Designing an antibody Fv against a DUF4265 domain-containing protein

A glutamate on a helix stands out in this DUF4265 domain-containing protein from Neisseriaceae, because both chains of the starting antibody converge on it. Beside the helix, strands and loops meet heavy-chain CDR-H2. All structures and binding effects here are predictions, and no antibody was made or tested.

Target: MKKIFFKLTIKDGYPPVSEESIWGDKVEDNIFKIKNIPFYTKDVSFDDTVSVIEKNENLYYKKTVKSSGNSTIRVIFFSEEEIDECISHFEEMGCDYEKFSSNFISINIPITLNIEIVLNYLEYLSSKEIADYEYGKISQ

Starting Fv: VH: EVKLLESGGGLVKPGGSLKLSCTASGIILSDSIVSWVRQIPEKRLEWVASIMLVGYTYYPDSVAGRFTISRDNVRNILYLQMSSLRSEDTALYYCARGRLLSYWGQGTLVTVSS VL: DIVMTQAAFSNPVTLGTSASISCRSTKSVLDPYGLLNLYWYLQKPGQSPQLLIYQVSNRASGVPNRFSSSGSGTDFTLRISRVEAEDVGVYYCAQRDGESITFGGGTKLEIK

This is the structural model for those sequences.
């Protein structure tokens, strides 16, 4: 696996970084498959196939050449008491997740899972003041 | 207990600038989607800015290019920088927390008049 | 542009009777993902708005079951059974379209 760098636009000091690195597996020359769940970028989701440009031994995202159909959503929890139960529920639905911090995660929604089910659960969590959420790349 | 308090409203001439603040207790603002919504008396509410969890910002066309939402994560303060103010920007300005706008402050009055 | 239309006043109601408040939108609230992004808020006199209903028909936390809402596409109704004095205020519908939010003009509920 190699790191692929995604440029981020900083506006008013946010996001706190100018780039996000995401793991990719080489498919062919300058073509990689994304192998972790993005946190900041809206350009890609897990298993998307991308083209890259090499600069100074670093690989930079150029464009998505094949979409996996997977979607990415960022979820933040207001209370740590409910995080483990909610993550278990996402996993039971068929989502994968990666933690950015103790209370902030990104979830991958595979193409085989109806996104409406996940979004209705997120709306419920928001209505209960348990969590807030934000769209990453949405493919359905 | 979540509490949001707006400040920085007042009288300003057309073409002027004003910076509103929203202080929060009981929550960390960087852990929430936060928005500004304004209300003209006897008129509907109007959404004017949101800042998302990872920092993307959104505005309606009526204020795009004139208003900037930002937050200071160290001080736990949400801001609305308003410039090129017009008489139609006169309103009570609320900050609100969450994607569903579940918690609202008390509002701060902005008056744009000659 | 989305326009959300509400009558400015409901008919005055007697305490303990039912009230209905209508909302119409120029754009369907059904988004590409199957969500129904219509919301109701209540602003009581001298207070900030509070969330009542999300996703057309779901009550927010702490909202009594005498509040209900239904509708589809572009036409929606909030119903209050057994109106109480504390229900006085202005009721706003709202539609989320992507990251944008549009509010209706509000309907004032009055007690006889």
């Amino acid at each position: 696996m190699k790191k692929i760098f995604f440029k981020l636009t900083i506006k008013d000091g946010y996001p706190p970084v100018s780039e996000e690195s995401i793991w990719g597996d080489k498919v062919e020359d300058n073509i990689f498959k994304i192998k972790n769940i993005p946190f900041y970028t809206k350009d890609v989701s897990f298993d998307d196939t991308v083209s890259v440009i090499e600069k100074n031994e670093n690989l930079y995202y150029k464009k998505t050449v094949k979409s996996s159909g997977n979607s990415t959503i960022r979820v933040i929890f207001f209370s740590e008491e409910e995080i483990d139960e909610c993550i278990s529920h996402f996993e039971e639905m068929g989502c994968d997740y990666e933690k950015f911090s103790s209370n902030f995660i990104s979830i991958n929604i595979p193409i085989t899972l109806n996104i409406e089910i996940v979004l209705n659960y997120l709306e419920y969590l928001s209505s209960k003041e348990i969590a807030d959420y934000e769209y990453g790349k949405i493919s359905q | 207990e979540v509490k949001l308090l707006e400040s920085g409203g007042g009288l300003v001439k057309p073409g002027g600038s004003l910076k509103l603040s929203c202080t929060a207790s009981g929550i960390i603002l960087s852990d929430s989607i936060v928005s500004w919504v304004r209300q003209i008396p006897e008129k509907r509410l109007e959404w004017v800015a949101s800042i998302m969890l990872v920092g993307y910002t959104y505005y309606p066309d009526s204020v795009a290019g004139r208003f900037t939402i930002s937050r200071d994560n160290v001080r736990n303060i949400l801001y609305l920088q308003m410039s090129s103010l017009r008489s139609e920007d006169t309103a009570l300005y609320y900050c609100a927390r969450g994607r569903l706008l579940s918690y609202w402050g008390q509002g701060t009055l902005v008056t744009v008049s000659s | 542009d989305i326009v959300m239309t509400q009558a400015a006043f409901s008919n005055p109601v007697t305490l303990g009777t039912s009230a209905s408040i209508s909302c119409r939108s120029t754009k369907s609230v059904l988004d590409p993902y199957g969500l129904l992004n219509l919301y109701w808020y209540l602003q009581k006199p001298g207070q900030s708005p509070q969330l009542l209903i999300y996703q057309v028909s779901n009550r927010a936390s702490g909202v009594p079951n005498r509040f209900s809402s239904s509708g589809s596409g572009t036409d929606f109704t909030l119903r209050i059974s057994r109106v109480e004095a504390e229900d006085v205020g202005v009721y706003y519908c709202a539609q989320r379209d992507g990251e944008s939010i549009t509010f209706g003009g509000g309907t004032k509920l009055e007690i006889k």

Numbering is sequential along each chain. Antibody residues are labelled heavy-chain or light-chain, and unlabelled ones, like that glutamate, Glu123, are the target's. Each mutant is built on the best design so far and compared with it.

1. Heavy-chain Ile33 to Thr and heavy-chain Val54 to Ser replace side chains resting on Asp132 and on Phe39, Tyr40, Arg74 and Phe104, respectively. The modelled interaction gets much weaker, and no reliable pose emerges. Serine probably suits that largely aromatic patch poorly, though either swap could be responsible.

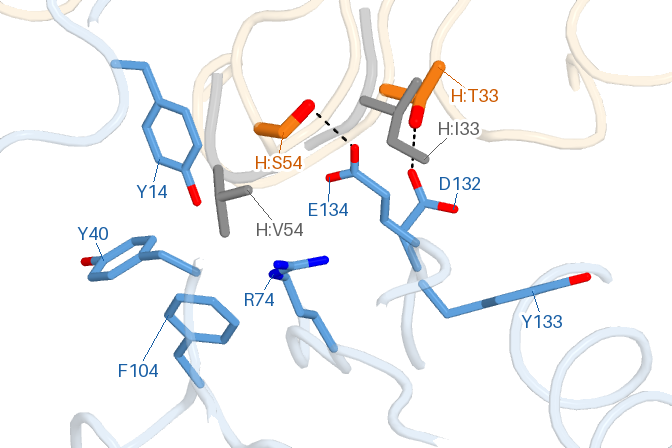
Heavy-chain Val54 to Ser and Ile33 to Thr (old side chains gray, new orange), with target Tyr40, Phe104 and Asp132 in blue. Each close-up shows one of several predicted models, with close polar atoms joined by dashes; the text counts only contacts that most of the models share.

2. Heavy-chain Asp31 to Asn comes with light-chain Asp31 to Pro. The first aspartate touches Ile76 and hydrogen-bonds to Asn103, while the second grazes Tyr135. The pair is predicted to be advantageous and is kept. Asparagine retains only Ile76 and proline has no steady partner, but heavy-chain Ile51 and Arg71 pick up Tyr14. The swapped residues' own contacts don't explain the gain.

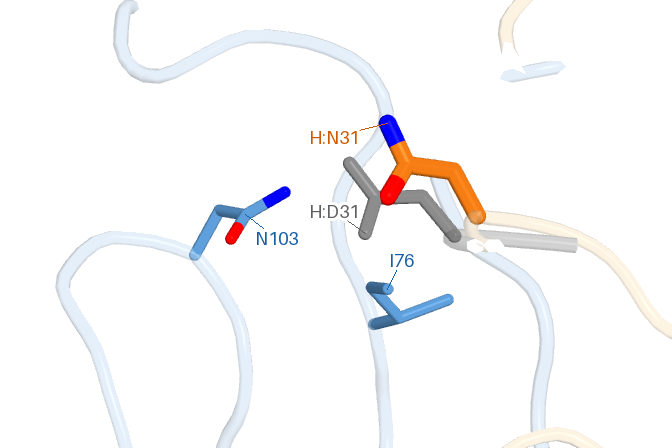
Heavy-chain Asp31 to Asn, beside target Ile76 and Asn103.

3. Heavy-chain Leu53 to Tyr changes a residue lying across Ile76, Phe104 and Asp132 through Glu134, and heavy-chain Arg99 to Trp changes one engaging Asp132, Tyr133 and Tyr135. This mutant is predicted to be very damaging. Tryptophan keeps those partners and bonds to Glu123, but tyrosine stops packing along Asp132 through Glu134, which may be the costlier change.

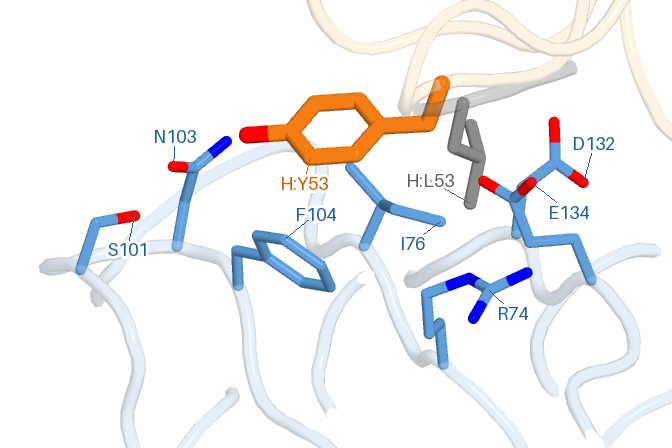
Heavy-chain Leu53 to Tyr, among target Ile76, Phe104 and Glu134.

4. Heavy-chain Leu100 to Ala shortens a side chain covering Ser126 and Ser127, and light-chain Tyr39 to Phe removes a hydroxyl bonded to Glu123. The modelled interaction becomes far weaker, with no dependable pose. Losing two holds on one helix is a plausible cause.

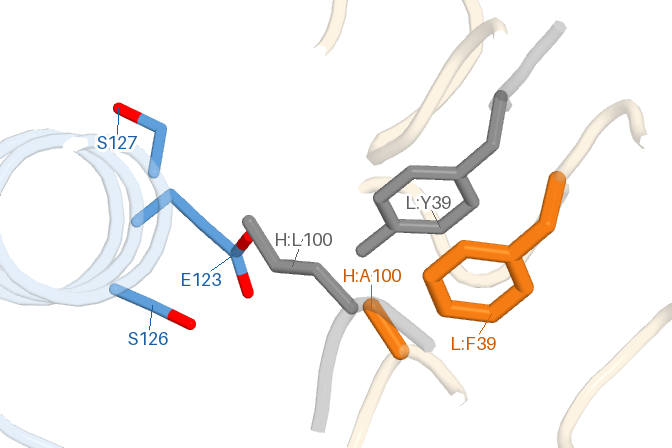
Heavy-chain Leu100 to Ala and light-chain Tyr39 to Phe, with target Glu123, Ser126 and Ser127.

5. Heavy-chain Gly55 to Asn accompanies heavy-chain Arg97 to Gly. The original glycine brushes Tyr14 and Pro15, and the arginine lies against Phe78 while pairing with Glu129. Heavy damage is predicted. Asparagine reaches Tyr14, but other contacts with that loop disappear, as do both of the arginine's. Either loss could matter.

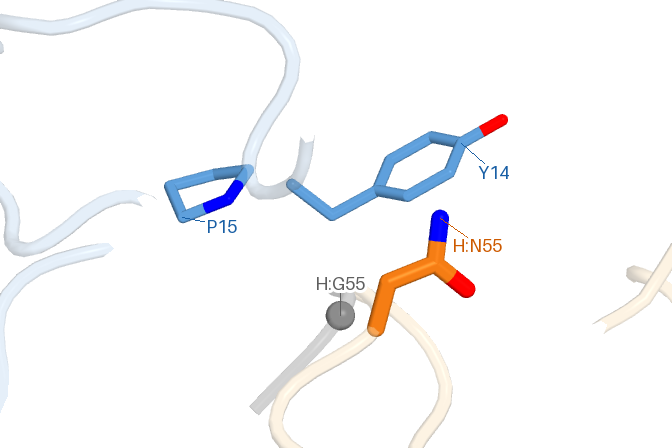
Heavy-chain Gly55 to Asn, near target Tyr14 and Pro15.

6. The swaps are heavy-chain Tyr56 to Phe and heavy-chain Leu100 to Gln. The tyrosine touches Lys42 and bonds to the Tyr40 backbone, and the leucine covers Ser126 and Ser127. The modelled interaction gets stronger, so both carry forward. Phenylalanine settles against Pro15 and Tyr40. Glutamine keeps the serine contacts and adds hydrogen bonds to Glu123 and the Ser127 backbone. An amide plausibly suits this polar surface, though neither swap can take the credit alone.

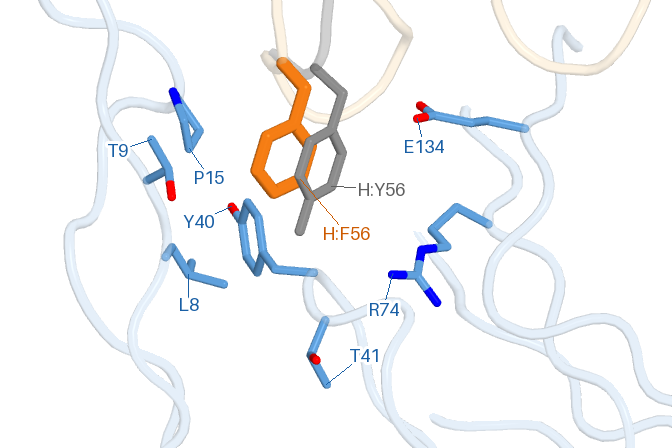
Heavy-chain Tyr56 to Phe, with target Pro15 and Tyr40.

7. Heavy-chain Thr57 to Ile alters a contact with Tyr14, while light-chain Tyr33 to Arg replaces a ring that only skims Glu116. The combination is predicted to be advantageous and becomes the best design so far. Isoleucine touches both Lys11 and Tyr14, whereas arginine finds no lasting partner. Extra nonpolar packing is the likelier explanation, though it isn't isolated.

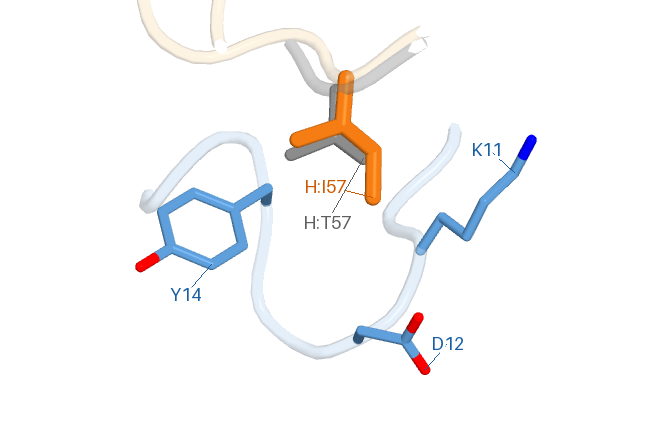
Heavy-chain Thr57 to Ile, beside target Lys11, Asp12 and Tyr14.

8. Heavy-chain Arg97 to Leu and heavy-chain Gln100 to Arg replace the partner of Phe78 and Glu129 and the partner of Glu123, Ser126 and Ser127. A much weaker modelled interaction follows, without a trustworthy pose. Leucine cannot form the salt bridge, and a positive charge further along the loop apparently doesn't compensate.

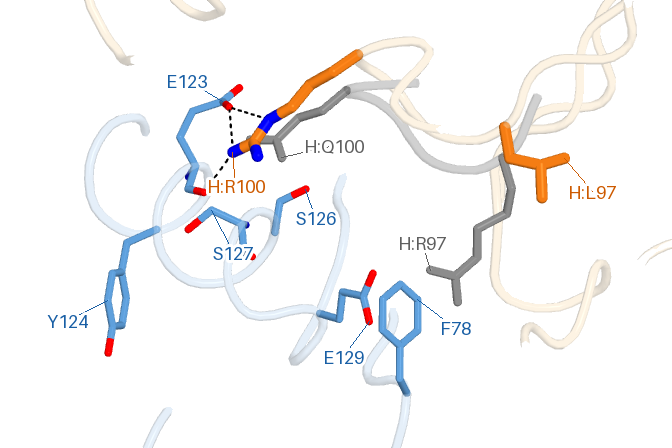
Heavy-chain Gln100 to Arg and Arg97 to Leu, with target Phe78, Glu123 and Glu129.

9. Heavy-chain Val54 to Arg changes the residue nestled against Tyr40, Arg74 and Phe104, and light-chain Glu99 to Gln neutralizes the salt-bridge partner of Lys42. The pair is predicted to be severely damaging, and the pose is uncertain. A long cation beside Arg74 could be crowded and repelled, and losing the salt bridge may add to that.

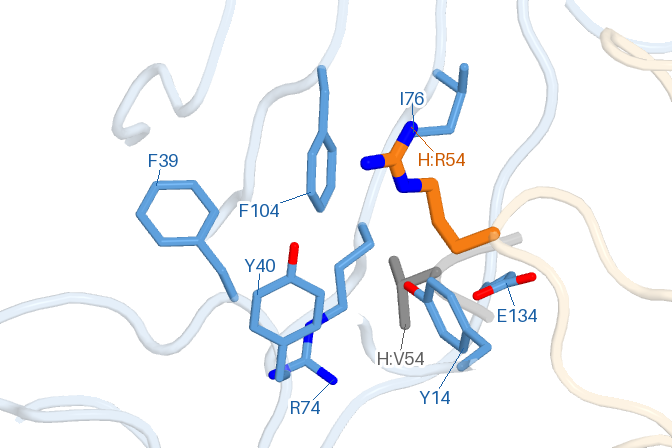
Heavy-chain Val54 to Arg, among target Tyr40, Arg74 and Phe104.

10. Heavy-chain Phe56 to Tyr modifies the ring on Pro15 and Tyr40, and heavy-chain Tyr59 to Arg replaces one grazing Lys11 and Asp12. The mutant is predicted to be tolerated, but isn't kept. Tyrosine regains the Tyr40 backbone bond and arginine pairs with Asp12. Lost contacts at Val75 and Asp132 may offset these gains.

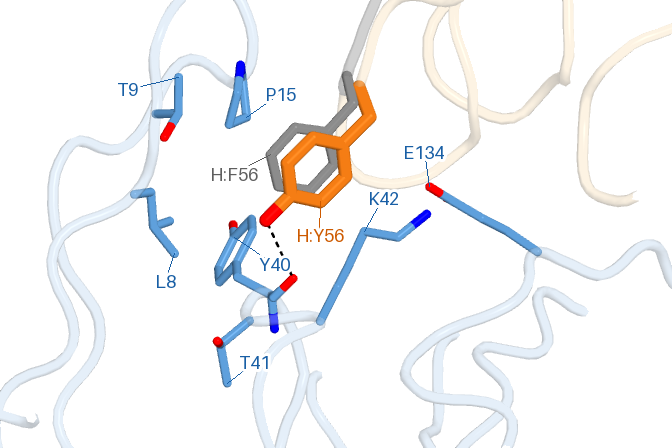
Heavy-chain Phe56 to Tyr, with target Pro15, Tyr40 and Lys42.

11. Heavy-chain Leu53 to Val shortens the side chain spanning Val75, Ile76 and Asp132 through Glu134, while heavy-chain Tyr58 to Thr removes a ring just brushing Lys42. The modelled interaction gets far weaker, with no settled pose. The leucine's broad contact makes its loss the main suspect.

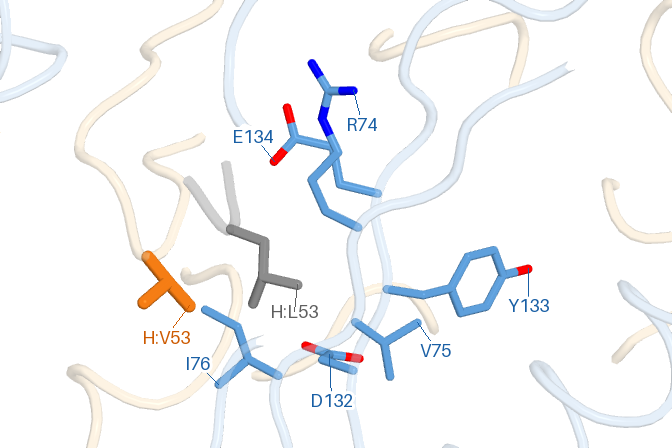
Heavy-chain Leu53 to Val, laid onto the earlier design's pose, with target Val75, Ile76 and Tyr133.

12. Heavy-chain Leu53 to Val, at the same strand contact, now joins heavy-chain Asn31 to Leu, at the fringe of Ile76, Phe78 and Asn103. This too is predicted to be very damaging. The new leucine stays peripheral, and valine reaches Ile76, Phe104 and Glu134 but misses Val75, Asp132 and Tyr133. Both valine mutants suggest that it is too short, although neither tests it alone.

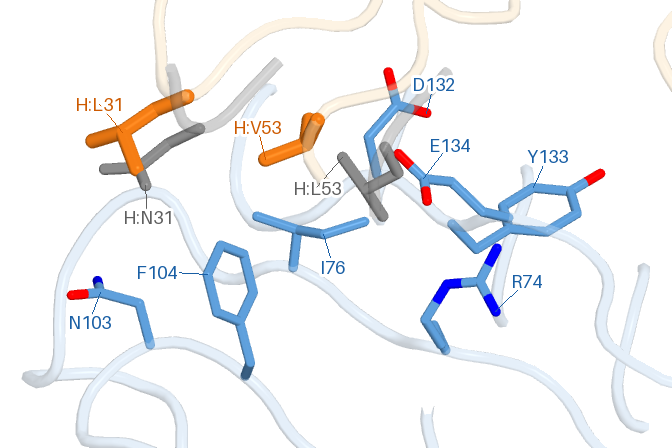
Heavy-chain Leu53 to Val and Asn31 to Leu, near target Ile76, Phe104 and Glu134.

13. Heavy-chain Phe56 to Tyr and heavy-chain Gln100 to Leu restore the starting residues at the Pro15 and Tyr40 contact and on the Glu123 helix. The modelled interaction is about unchanged, and neither is retained. Tyrosine bonds to the Tyr40 backbone, and leucine still covers both serines. Glutamine's hydrogen bonds therefore seem dispensable in this background, which tempers the lesson of mutant 6.

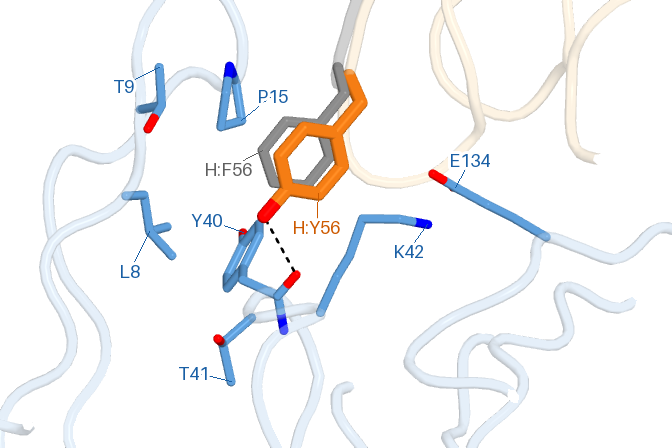
Heavy-chain Phe56 to Tyr, beside target Pro15, Tyr40 and Lys42.

14. Heavy-chain Leu53 to Phe enlarges the residue on Val75, Ile76 and Asp132 through Glu134, alongside heavy-chain Phe56 to Tyr at Pro15 and Tyr40. Predicted to be tolerated, the pair leaves the best design so far in place. The new phenylalanine loses Asp132, keeps the rest and adds Arg74 and Phe104, while tyrosine bonds to Tyr40. The strands apparently have room for a nonpolar ring.

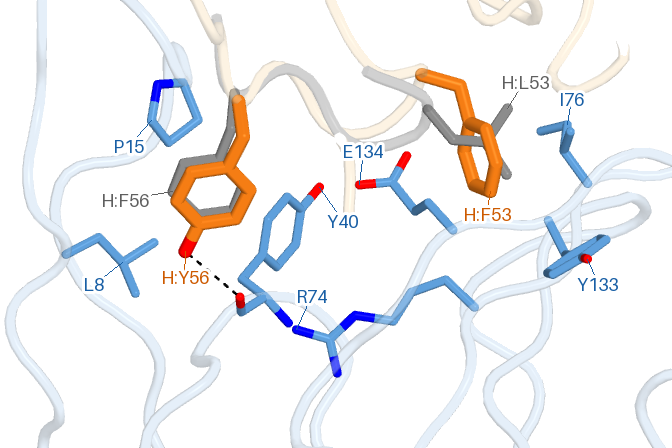
Heavy-chain Leu53 to Phe and Phe56 to Tyr, with target Tyr40, Ile76 and Tyr133.

15. Heavy-chain Phe56 to Tyr, on Pro15 and Tyr40, is paired with light-chain Pro32 to Lys, where proline scarcely reaches Gln140. The modelled interaction holds roughly level, and the mutant is set aside. Lysine lies against Gln140 and tyrosine makes its backbone bond, perhaps balancing contacts lost at Val75 and Asp132.

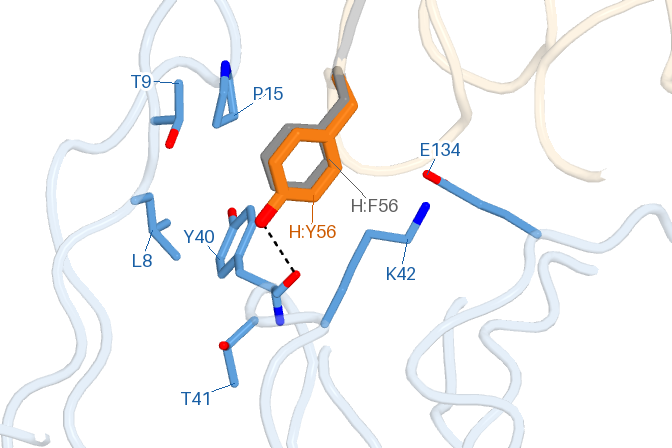
Heavy-chain Phe56 to Tyr, near target Pro15, Tyr40 and Lys42.

16. Heavy-chain Ile57 to Thr and heavy-chain Gln100 to Ser shrink the side chains on Lys11 and Tyr14 and on Glu123, Ser126 and Ser127. The modelled interaction gets much weaker. Threonine only skims Lys11, and serine hardly reaches Glu123, so lost packing at either site or both is the likely cause.

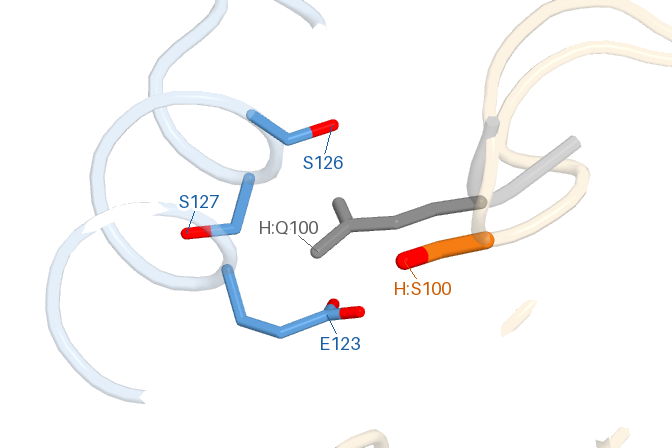
Heavy-chain Gln100 to Ser, with target Glu123, Ser126 and Ser127.

17. Heavy-chain Gln100 to Asn and light-chain Tyr39 to Phe alter two hydrogen-bond partners of Glu123. The pair is predicted to be highly damaging. Asparagine still bonds to Glu123 but leaves both serines, and phenylalanine makes no steady contact. The shorter reach, the missing hydroxyl or both probably account for it.

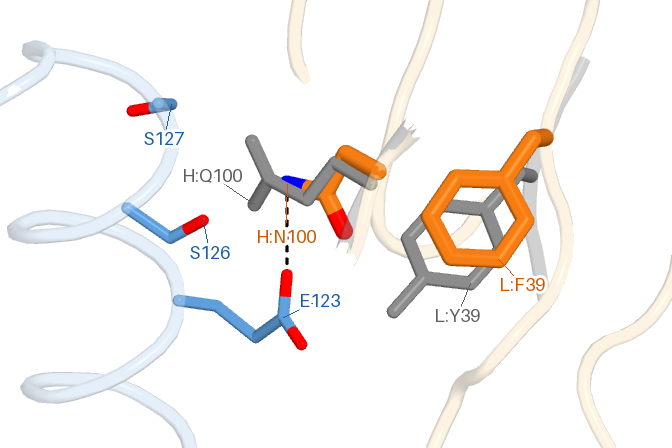
Heavy-chain Gln100 to Asn and light-chain Tyr39 to Phe, beside target Glu123, Ser126 and Ser127.

Mutant 7 is the best overall, with a modelled interaction far stronger than at the start. It carries heavy-chain Asp31 to Asn, Tyr56 to Phe, Thr57 to Ile and Leu100 to Gln, plus light-chain Asp31 to Pro and Tyr33 to Arg.

Final Fv: VH: EVKLLESGGGLVKPGGSLKLSCTASGIILSNSIVSWVRQIPEKRLEWVASIMLVGFIYYPDSVAGRFTISRDNVRNILYLQMSSLRSEDTALYYCARGRQLSYWGQGTLVTVSS VL: DIVMTQAAFSNPVTLGTSASISCRSTKSVLPPRGLLNLYWYLQKPGQSPQLLIYQVSNRASGVPNRFSSSGSGTDFTLRISRVEAEDVGVYYCAQRDGESITFGGGTKLEIK

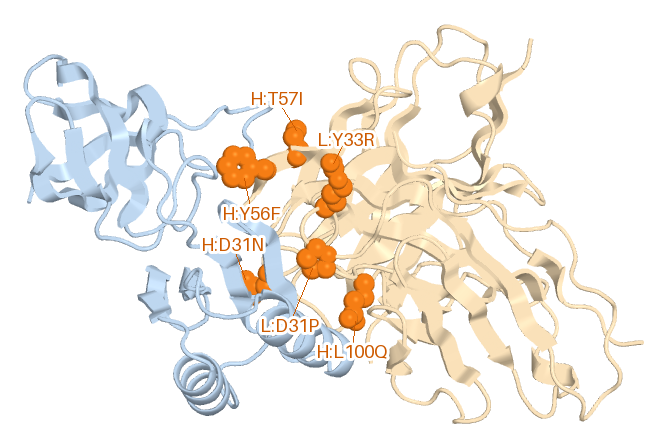
The final complex, with the target pale blue, the antibody pale orange and side chains that differ from the start as orange spheres.

The predictions favor a hydrophobic heavy-chain CDR-H2. That means Leu or Phe at heavy-chain 53 across the strands, Val at heavy-chain 54 against Tyr40 and Phe104, Phe or Tyr at heavy-chain 56 by Pro15, and Ile at heavy-chain 57 on Lys11 and Tyr14. Around the helix they favor partners for the acids, with heavy-chain Arg97 at Glu129 and both heavy-chain Arg99 and light-chain Tyr39 at Glu123. Gln or Leu at heavy-chain 100 supplies the reach to cover Ser126 and Ser127.

Because the swaps come in pairs, individual blame is uncertain. Still, the predictions argue against Val or Tyr at heavy-chain 53, Ser or Arg at heavy-chain 54, short side chains or Arg at heavy-chain 100, and removing the charge of heavy-chain Arg97 or the hydroxyl of light-chain Tyr39.